Q: What surface of the target does the binder cover?

A: The target is a MerR family transcriptional regulator from Oenococcus sicerae. The binder, a nanobody, covers a mostly helical patch of acidic, nonpolar and polar side chains, along with neighboring loops. The structures and effects described here come from computation, and no binding has been measured.

Q: Here is the target: MLSVKDVSKRLHLTAYTIRYYDDQGLFPNTSRDVNNQRQFAEDDLVWIHTIDCFRQAGMTVKELRHYTDLVQSGPSTQAERYQMILKLQKKAVSEMAAIQKRMIVINRKLAFYGQALTSDEKNQS

And here is the starting nanobody, our first template, numbered sequentially rather than by an antibody scheme: EVQLVESGGGLVQAGESLRLSCAASGSVISINRAGWYRQPPGKQREGVAAITREGVINYAESVKGRFAISKANAKNTVYLQMNSLRPEDTAVYYCKVQKIFDAYWGQGTQVTVSS

A model of the two together, with the target as the first chain:
Amino acid sequence: MLSVKDVSKRLHLTAYTIRYYDDQGLFPNTSRDVNNQRQFAEDDLVWIHTIDCFRQAGMTVKELRHYTDLVQSGPSTQAERYQMILKLQKKAVSEMAAIQKRMIVINRKLAFYGQALTSDEKNQS
Amino acid sequence: EVQLVESGGGLVQAGESLRLSCAASGSVISINRAGWYRQPPGKQREGVAAITREGVINYAESVKGRFAISKANAKNTVYLQMNSLRPEDTAVYYCKVQKIFDAYWGQGTQVTVSS
Repeated sequence: MLSVKDVSKRLHLTAYTIRYYDDQGLFPNTSRDVNNQRQFAEDDLVWIHTIDCFRQAGMTVKELRHYTDLVQSGPSTQAERYQMILKLQKKAVSEMAAIQKRMIVINRKLAFYGQALTSDEKNQS
Repeated sequence: EVQLVESGGGLVQAGESLRLSCAASGSVISINRAGWYRQPPGKQREGVAAITREGVINYAESVKGRFAISKANAKNTVYLQMNSLRPEDTAVYYCKVQKIFDAYWGQGTQVTVSS
């Protein structure tokens, strides 16, 4: 069994984030040891990593809780889960496009200031 | 693609015992947890006992010391031994098995404990 510290190291998540996700009902299989400390099975790592990836991709905690409840209800909910992930994919594609657009502006400013700095060096020398 | 069949429920007197069985079939190799839940009349379903693939066992506080979960891997079967039954143990008992991204539920078996 893995502690919160073990999971934190394995997934590169803070212990605070792991406890927060669990407290929000996102981990259906968390157990407690004799000292009332959280413990996780090895197979829980895949679930926890997936929840964090969905969170980083833009699912709200409320949406993640709903997704968790759907999984726990059984295979009859798979079509709804698919639609949730499809919506998430579309959101991620939009964020990629937005980042690309921001990089265009950043690169133009680097070119402008790079030119200005090169001109100043020539005039001073 | 996991099918569960529960059995062993019934009507018993307080203080008596019952043994519930849950036989799993289908794609059973990737099951990483199995457990028992119950739904008392007019109440929400609640966890009773669970066992991991590695054999780690958890119980609800209300059944600790009276109930025992076990498994027979060769039969793909999970058992709940219920001793010292009380009227408040009256409920529909459900078997649940867990894969990483799927859960499967049995149909439920009624347990009724009379005083």

What happens with N32K, V56N and I100M?

A: In the binder, Asn32 of CDR1 rests against the target's Asp43, Val56 of CDR2 against its Met1, and Ile100 of CDR3 against its Asp43, Val46 and Trp47. The variant comes out far behind in the prediction, with no reliable placement on the target. Losing two branched nonpolar side chains may hurt, but the three effects cannot be separated.

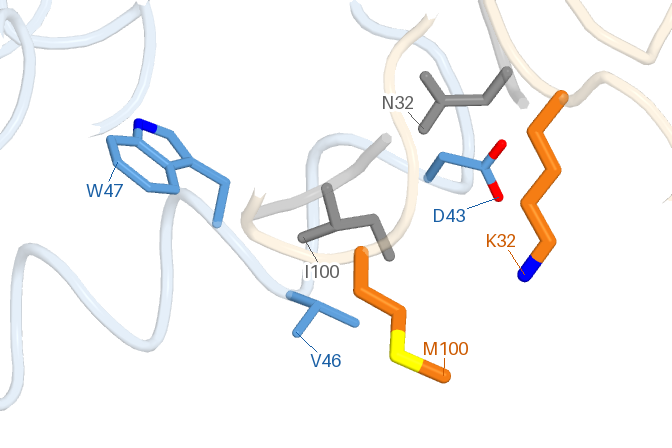
I100M and N32K near the target's Asp43, Val46 and Trp47, with old side chains gray, new ones orange and target residues blue. Each close-up shows one of several predicted models, with close polar atoms joined by dashes; the text goes by what most predictions agree on, which may be fewer bonds.

Q: How about R33N, V56M and N58G?

A: Arg33 in CDR1 lies against the target's Asn29, hydrogen-bonds to its backbone and forms a salt bridge with the target's Asp44. In CDR2, Val56 touches the target's Met1, while Asn58 grazes its Ser31 and Arg32. This combination is predicted to bind much worse, and its position is uncertain. Asparagine lacks arginine's reach and charge, which could contribute.

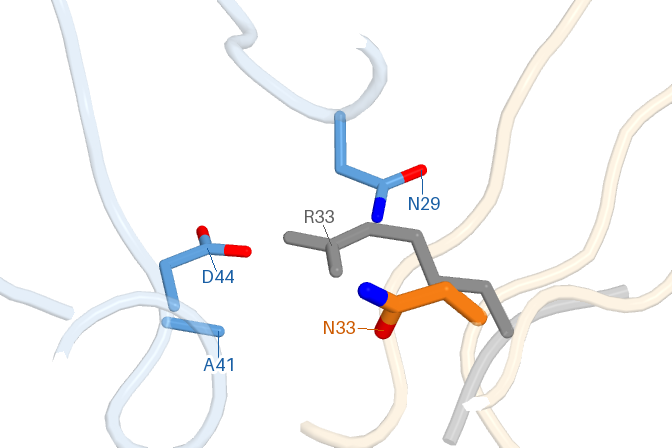
R33N beside the target's Asn29, Ala41 and Asp44.

Q: And N32P, R33Y and D102G?

A: Besides the CDR1 residues facing the target's Asn29, Asp43 and Asp44, this replaces Asp102 in CDR3, which hydrogen-bonds to the target's Gln78 and pairs with its Arg81. The set is computed to be strongly unfavorable, leaving no dependable binding mode. The lost charge pairs are a plausible cause, and proline and glycine may also disturb the loops.

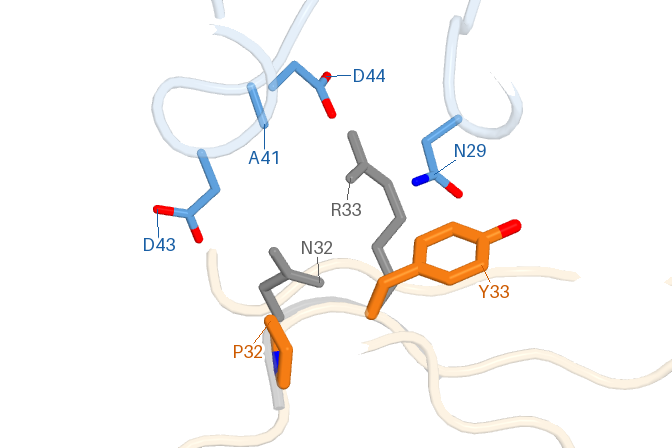
R33Y and N32P overlaid on the template's pose, with the target's Asn29, Ala41, Asp43 and Asp44.

Q: What do N32D and Q98K do?

A: Asn32 touches the target's Asp43, and Gln98 in CDR3 sits against its Asn29 while hydrogen-bonding to its Gln72. The pair is predicted to be highly deleterious, and the docking is unresolved. An aspartate might be repelled by the target's acids, and a lysine side chain cannot accept hydrogen bonds as glutamine does.

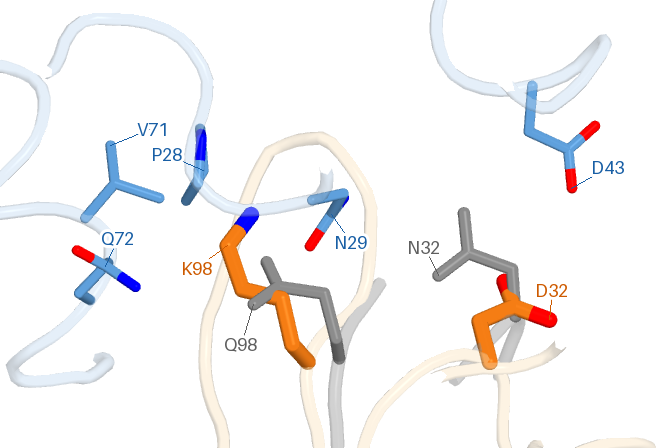
Q98K and N32D with the target's Pro28, Asn29, Asp43, Val71 and Gln72.

Q: What about D102F, A103D and Y104A in CDR3?

A: Asp102 engages the target's Gln78 and Arg81. Ala103 makes a backbone-to-backbone hydrogen bond with the target's Val71 and touches its Gln72, and Tyr104 leans on its Pro75. In the prediction this variant falls far behind and has no settled position. Removing both a salt bridge and a ring that rests on proline probably loosens this stretch.

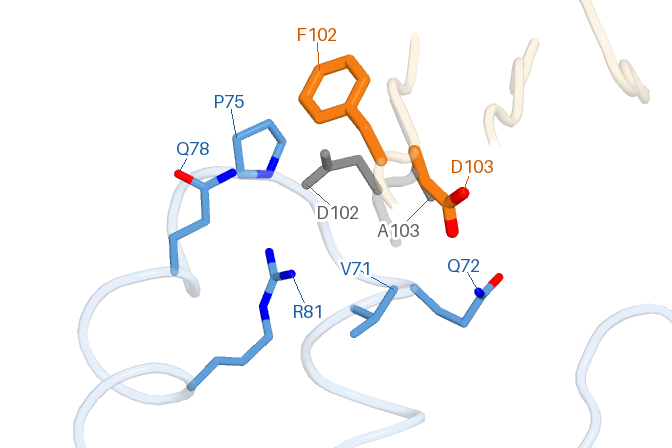
D102F and A103D overlaid on the template's pose, with the target's Val71, Gln72, Pro75, Gln78 and Arg81.

Q: How does N32Y fare?

A: Asn32 only rests against the target's Asp43. Tyrosine is predicted to bind better, and this variant becomes the template. Tyr32 keeps that contact and hydrogen-bonds to the target's Asn29 and Asp44, likely because the long ring carries a hydroxyl to partners that asparagine misses. The binder's Gln98 also gains a hydrogen bond to the target's Asn29, although the binder's Glu54 now sits near the like-charged Asp43.

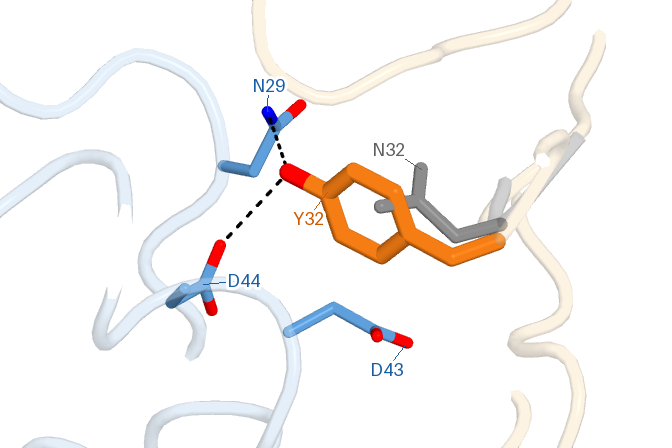
N32Y among the target's Asn29, Asp43 and Asp44.

Q: What follows from Y32N, Q98M and I100A?

A: Tyr32 hydrogen-bonds to the target's Asn29 and Asp44, Gln98 to its Asn29 and Gln72, and Ile100 covers its Val46 and Trp47. These substitutions are computed to be very unfavorable, with no trustworthy pose. Giving up polar links and nonpolar bulk together is the likely cost.

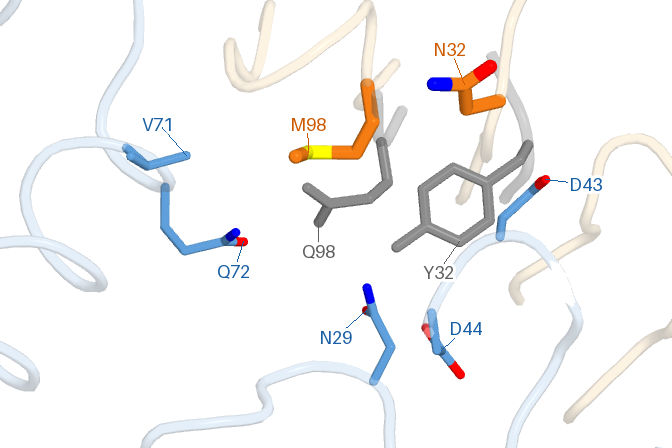
Y32N and Q98M with the target's Asn29, Asp43, Asp44, Val71 and Gln72.

Q: What does F101M do?

A: Phe101 in CDR3 nestles against the target's Val46, Trp47 and Thr50, and has a backbone hydrogen bond with its Arg81. Methionine is predicted to bind far worse. It keeps that bond and the Trp47 contact but loses Val46 and Thr50. The binder's Ile100 also leaves the target's Trp47, and a new hydrogen bond from the binder's Asn58 to the target's Ser31 does not compensate. This patch seems to need the breadth and rigidity of a ring.

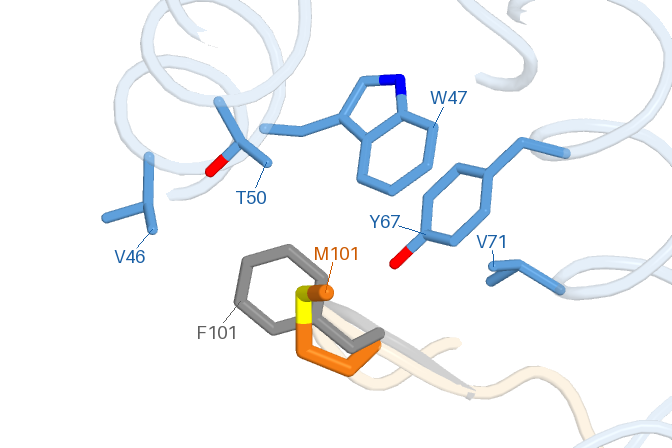
F101M with the target's Val46, Trp47, Thr50, Tyr67 and Val71.

Q: And I29S, Y32N and A34M, all in CDR1?

A: The binder's Ile29 and Ala34 make no lasting contact, while Tyr32 engages the target's Asn29, Asp43 and Asp44. The set is predicted to be roughly neutral, so the template stays. Ser29 and Met34 remain off the target, Asn32 keeps only the Asp43 contact, and the binder's Gln98 loses its bond to the target's Asn29. The binder's Arg33 regains its salt bridge to the target's Asp44, which may offset some of the loss, though the contacts do not fully explain the tie.

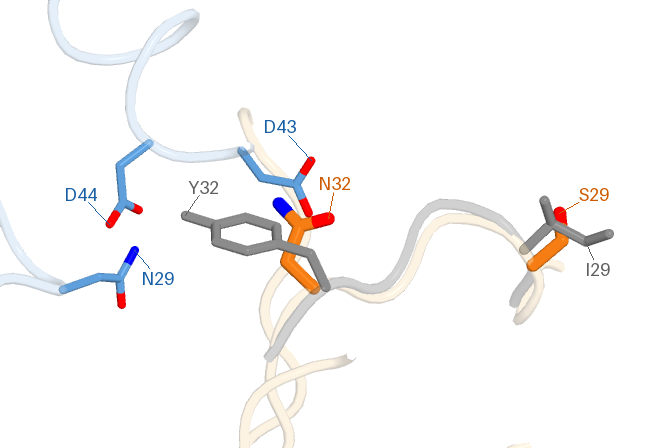
Y32N and I29S, with the target's Asn29, Asp43 and Asp44.

Q: How do R33L, I100Y and D102A turn out?

A: Arg33 hydrogen-bonds to the target's Asn29, Ile100 covers its Val46 and Trp47, and Asp102 holds its Gln78 and Arg81. The variant comes out well behind in the prediction, by a large margin, and docks differently. Leu33 only brushes the target's Gln72 and Gly74, and Ala102 moves to its Asp43. Tyr100 lies against the target's Phe27, Pro28, Asn29, Trp47 and Gln72, bonding to the Asn29 backbone. These new contacts apparently cannot replace the original polar anchors.

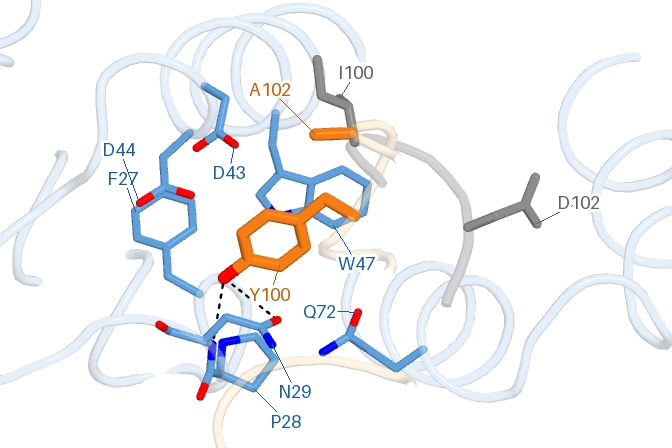
I100Y and D102A with the target's Phe27, Pro28, Asn29, Asp43, Asp44, Trp47 and Gln72.

Q: What about R53H and E54Y in CDR2?

A: Arg53 forms a salt bridge with the target's Asp43, and Glu54 sits close to the same acid. Together the substitutions are predicted to be severely deleterious. His53 scarcely reaches that aspartate, and Tyr54 has no consistent contact. Losing the salt bridge probably outweighs any relief from repulsion, since histidine is shorter and mostly uncharged.

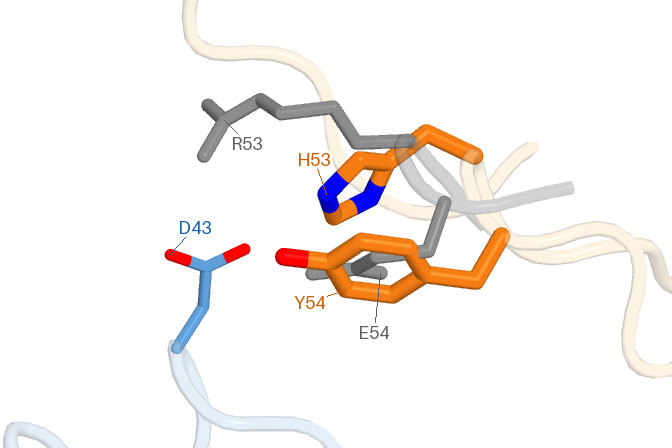
R53H and E54Y with the target's Asp43.

Q: What is the effect of E54R, N58T and I100Y?

A: Glu54 is near the target's Asp43, Asn58 skims its Ser31, Arg32 and Gln39, and Ile100 sits on its Val46 and Trp47. Predicted binding is much worse, with no clear placement. Arginine looks like a good partner for the acid, but tyrosine may be too bulky at binder position 100; neither is tested alone.

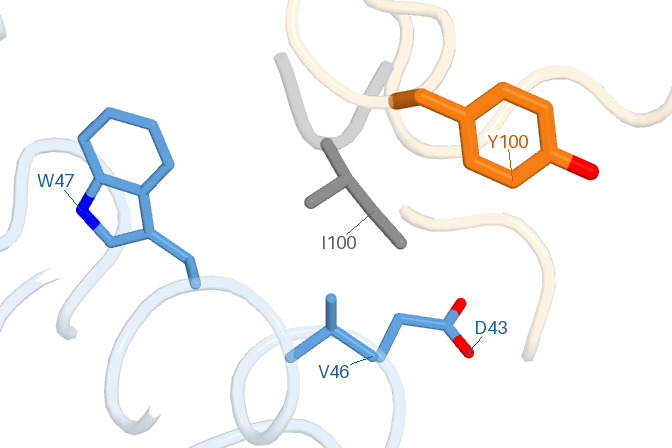
I100Y beside the target's Asp43, Val46 and Trp47.

Q: And I100V with D102E?

A: Ile100 contacts the target's Val46 and Trp47, and Asp102 its Gln78 and Arg81. This variant comes out ahead in the prediction, and both substitutions enter the template. Val100 keeps the nonpolar contacts and also touches the target's Asp43. Glu102 preserves the hydrogen bond and salt bridge while adding contact with the target's Pro75. Keeping the chemistry and adjusting the length seems to improve the fit, though either substitution could be responsible.

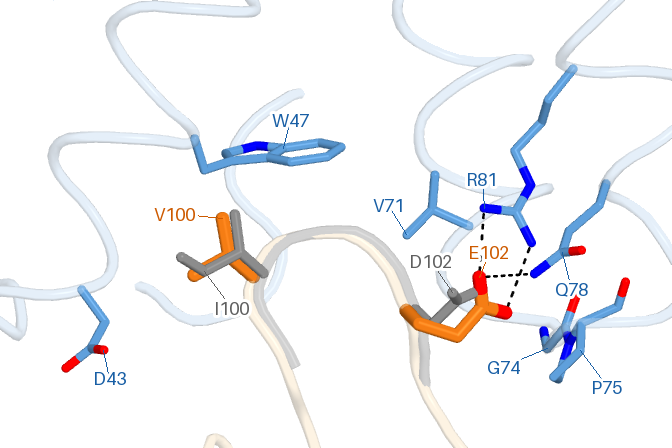
D102E and I100V with the target's Asp43, Trp47, Val71, Gly74, Pro75, Gln78 and Arg81.

Q: How does F101V with E102D compare?

A: Phe101 covers the target's Val46, Trp47 and Thr50, and Glu102 meets its Pro75, Gln78 and Arg81. The pair is computed to be heavily unfavorable, and no convincing pose emerges. Earlier templates dock with aspartate at binder position 102, so the missing ring is the likelier cause.

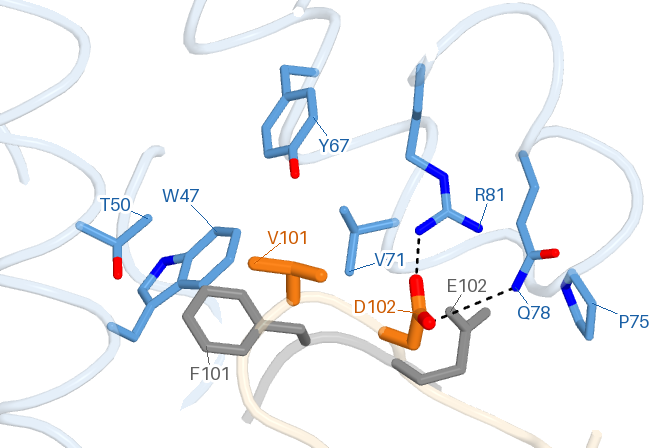
F101V and E102D with the target's Trp47, Thr50, Tyr67, Val71, Pro75, Gln78 and Arg81.

Q: What happens with I29D, S30G and T52V?

A: The binder's Ile29 and Ser30 in CDR1 and Thr52 in CDR2 have no persistent contact with the target. The trio is predicted to be beneficial and is carried forward. Asp29 and Gly30 still make no steady contact, but Val52 settles against the target's Met1. The binder's Glu54 also reaches that methionine and hydrogen-bonds to the backbone of the target's Glu42, while Tyr32 now presses against the target's Asp44. Trading a hydroxyl for a methyl may suit methionine, although the CDR1 substitutions could help indirectly.

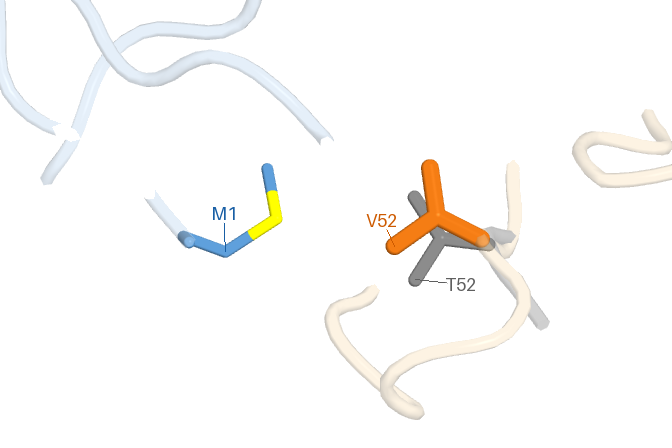
T52V next to the target's Met1.

Q: What does E102K do?

A: Glu102 touches the target's Pro75, hydrogen-bonds to its Gln78 and forms a salt bridge with its Arg81. With lysine, the variant is predicted to bind far worse and loses any reliable placement. Reversing the charge presumably turns attraction to that arginine into repulsion.

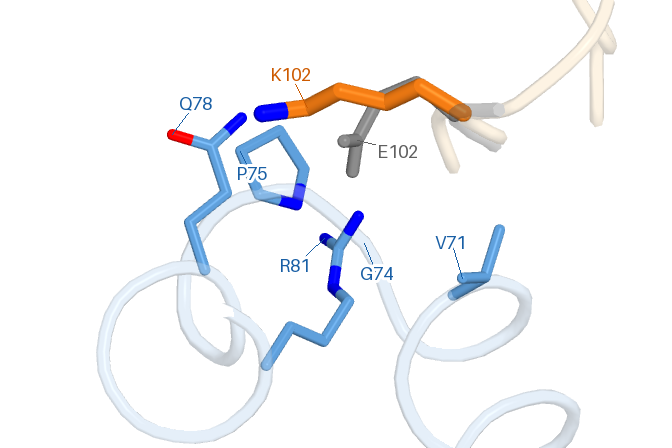
E102K overlaid on the template's pose, with the target's Val71, Gly74, Pro75, Gln78 and Arg81.

Q: And R33Q, E54R and Q98Y?

A: Arg33 and Gln98 hydrogen-bond to the target's Asn29, and Gln98 also to its Gln72. Glu54 rests on the target's Met1 and Ala41 and bonds to its Glu42 backbone, close to its Asp43. The prediction puts this variant far behind, its docking uncertain. Disrupting these hydrogen bonds may cost more than a positive charge near the acid gains.

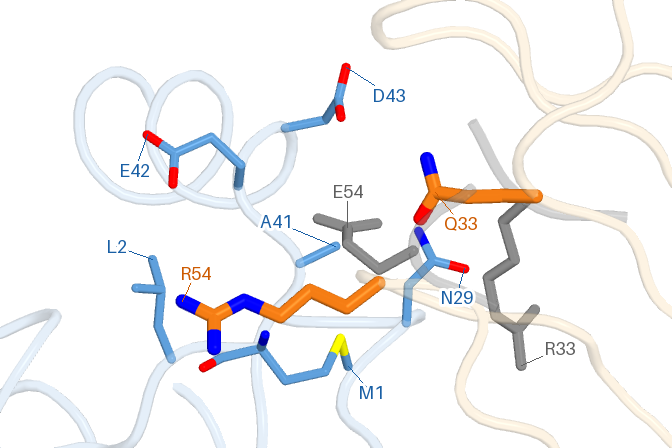
E54R and R33Q overlaid on the template's pose, with the target's Met1, Leu2, Asn29, Ala41, Glu42 and Asp43.

Q: Which design is best overall?

A: The template carrying I29D, S30G, N32Y, T52V, I100V and D102E is predicted to bind far better than the start, with a confidently modelled interface. Its sequence is: EVQLVESGGGLVQAGESLRLSCAASGSVDGIYRAGWYRQPPGKQREGVAAIVREGVINYAESVKGRFAISKANAKNTVYLQMNSLRPEDTAVYYCKVQKVFEAYWGQGTQVTVSS

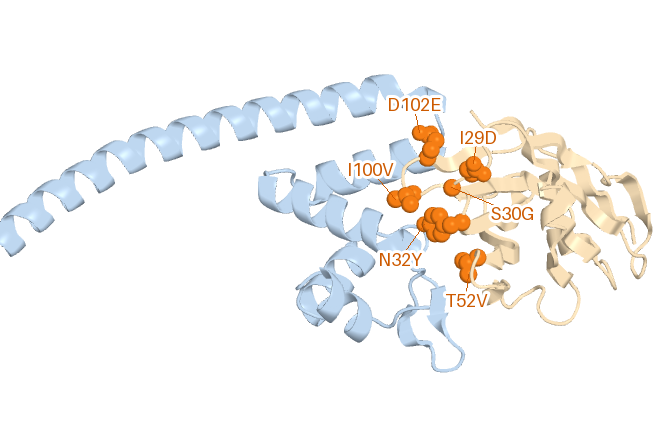
The final complex, with the target pale blue, the binder pale orange and the side chains that differ from the start as orange spheres.

Q: What does this target want from a binder?

A: In CDR3, the predictions favor phenylalanine at binder position 101 over the target's Val46, Trp47 and Thr50, and an acid at 102 facing its Gln78 and Arg81. In CDR1, they favor tyrosine at 32 reaching the target's Asn29 and Asp44, though asparagine ties when two nearby residues also change. Single substitutions support these three preferences.

Combined substitutions suggest a compact branched side chain at binder position 100, valines at 52 and 56 against the target's Met1, and arginine at 53 opposite its Asp43. They also favor keeping the binder's Arg33, Glu54 and Gln98 for hydrogen bonding. The predictions argue against losing the ring at 101, placing a positive charge at 102, or removing several polar anchors at once.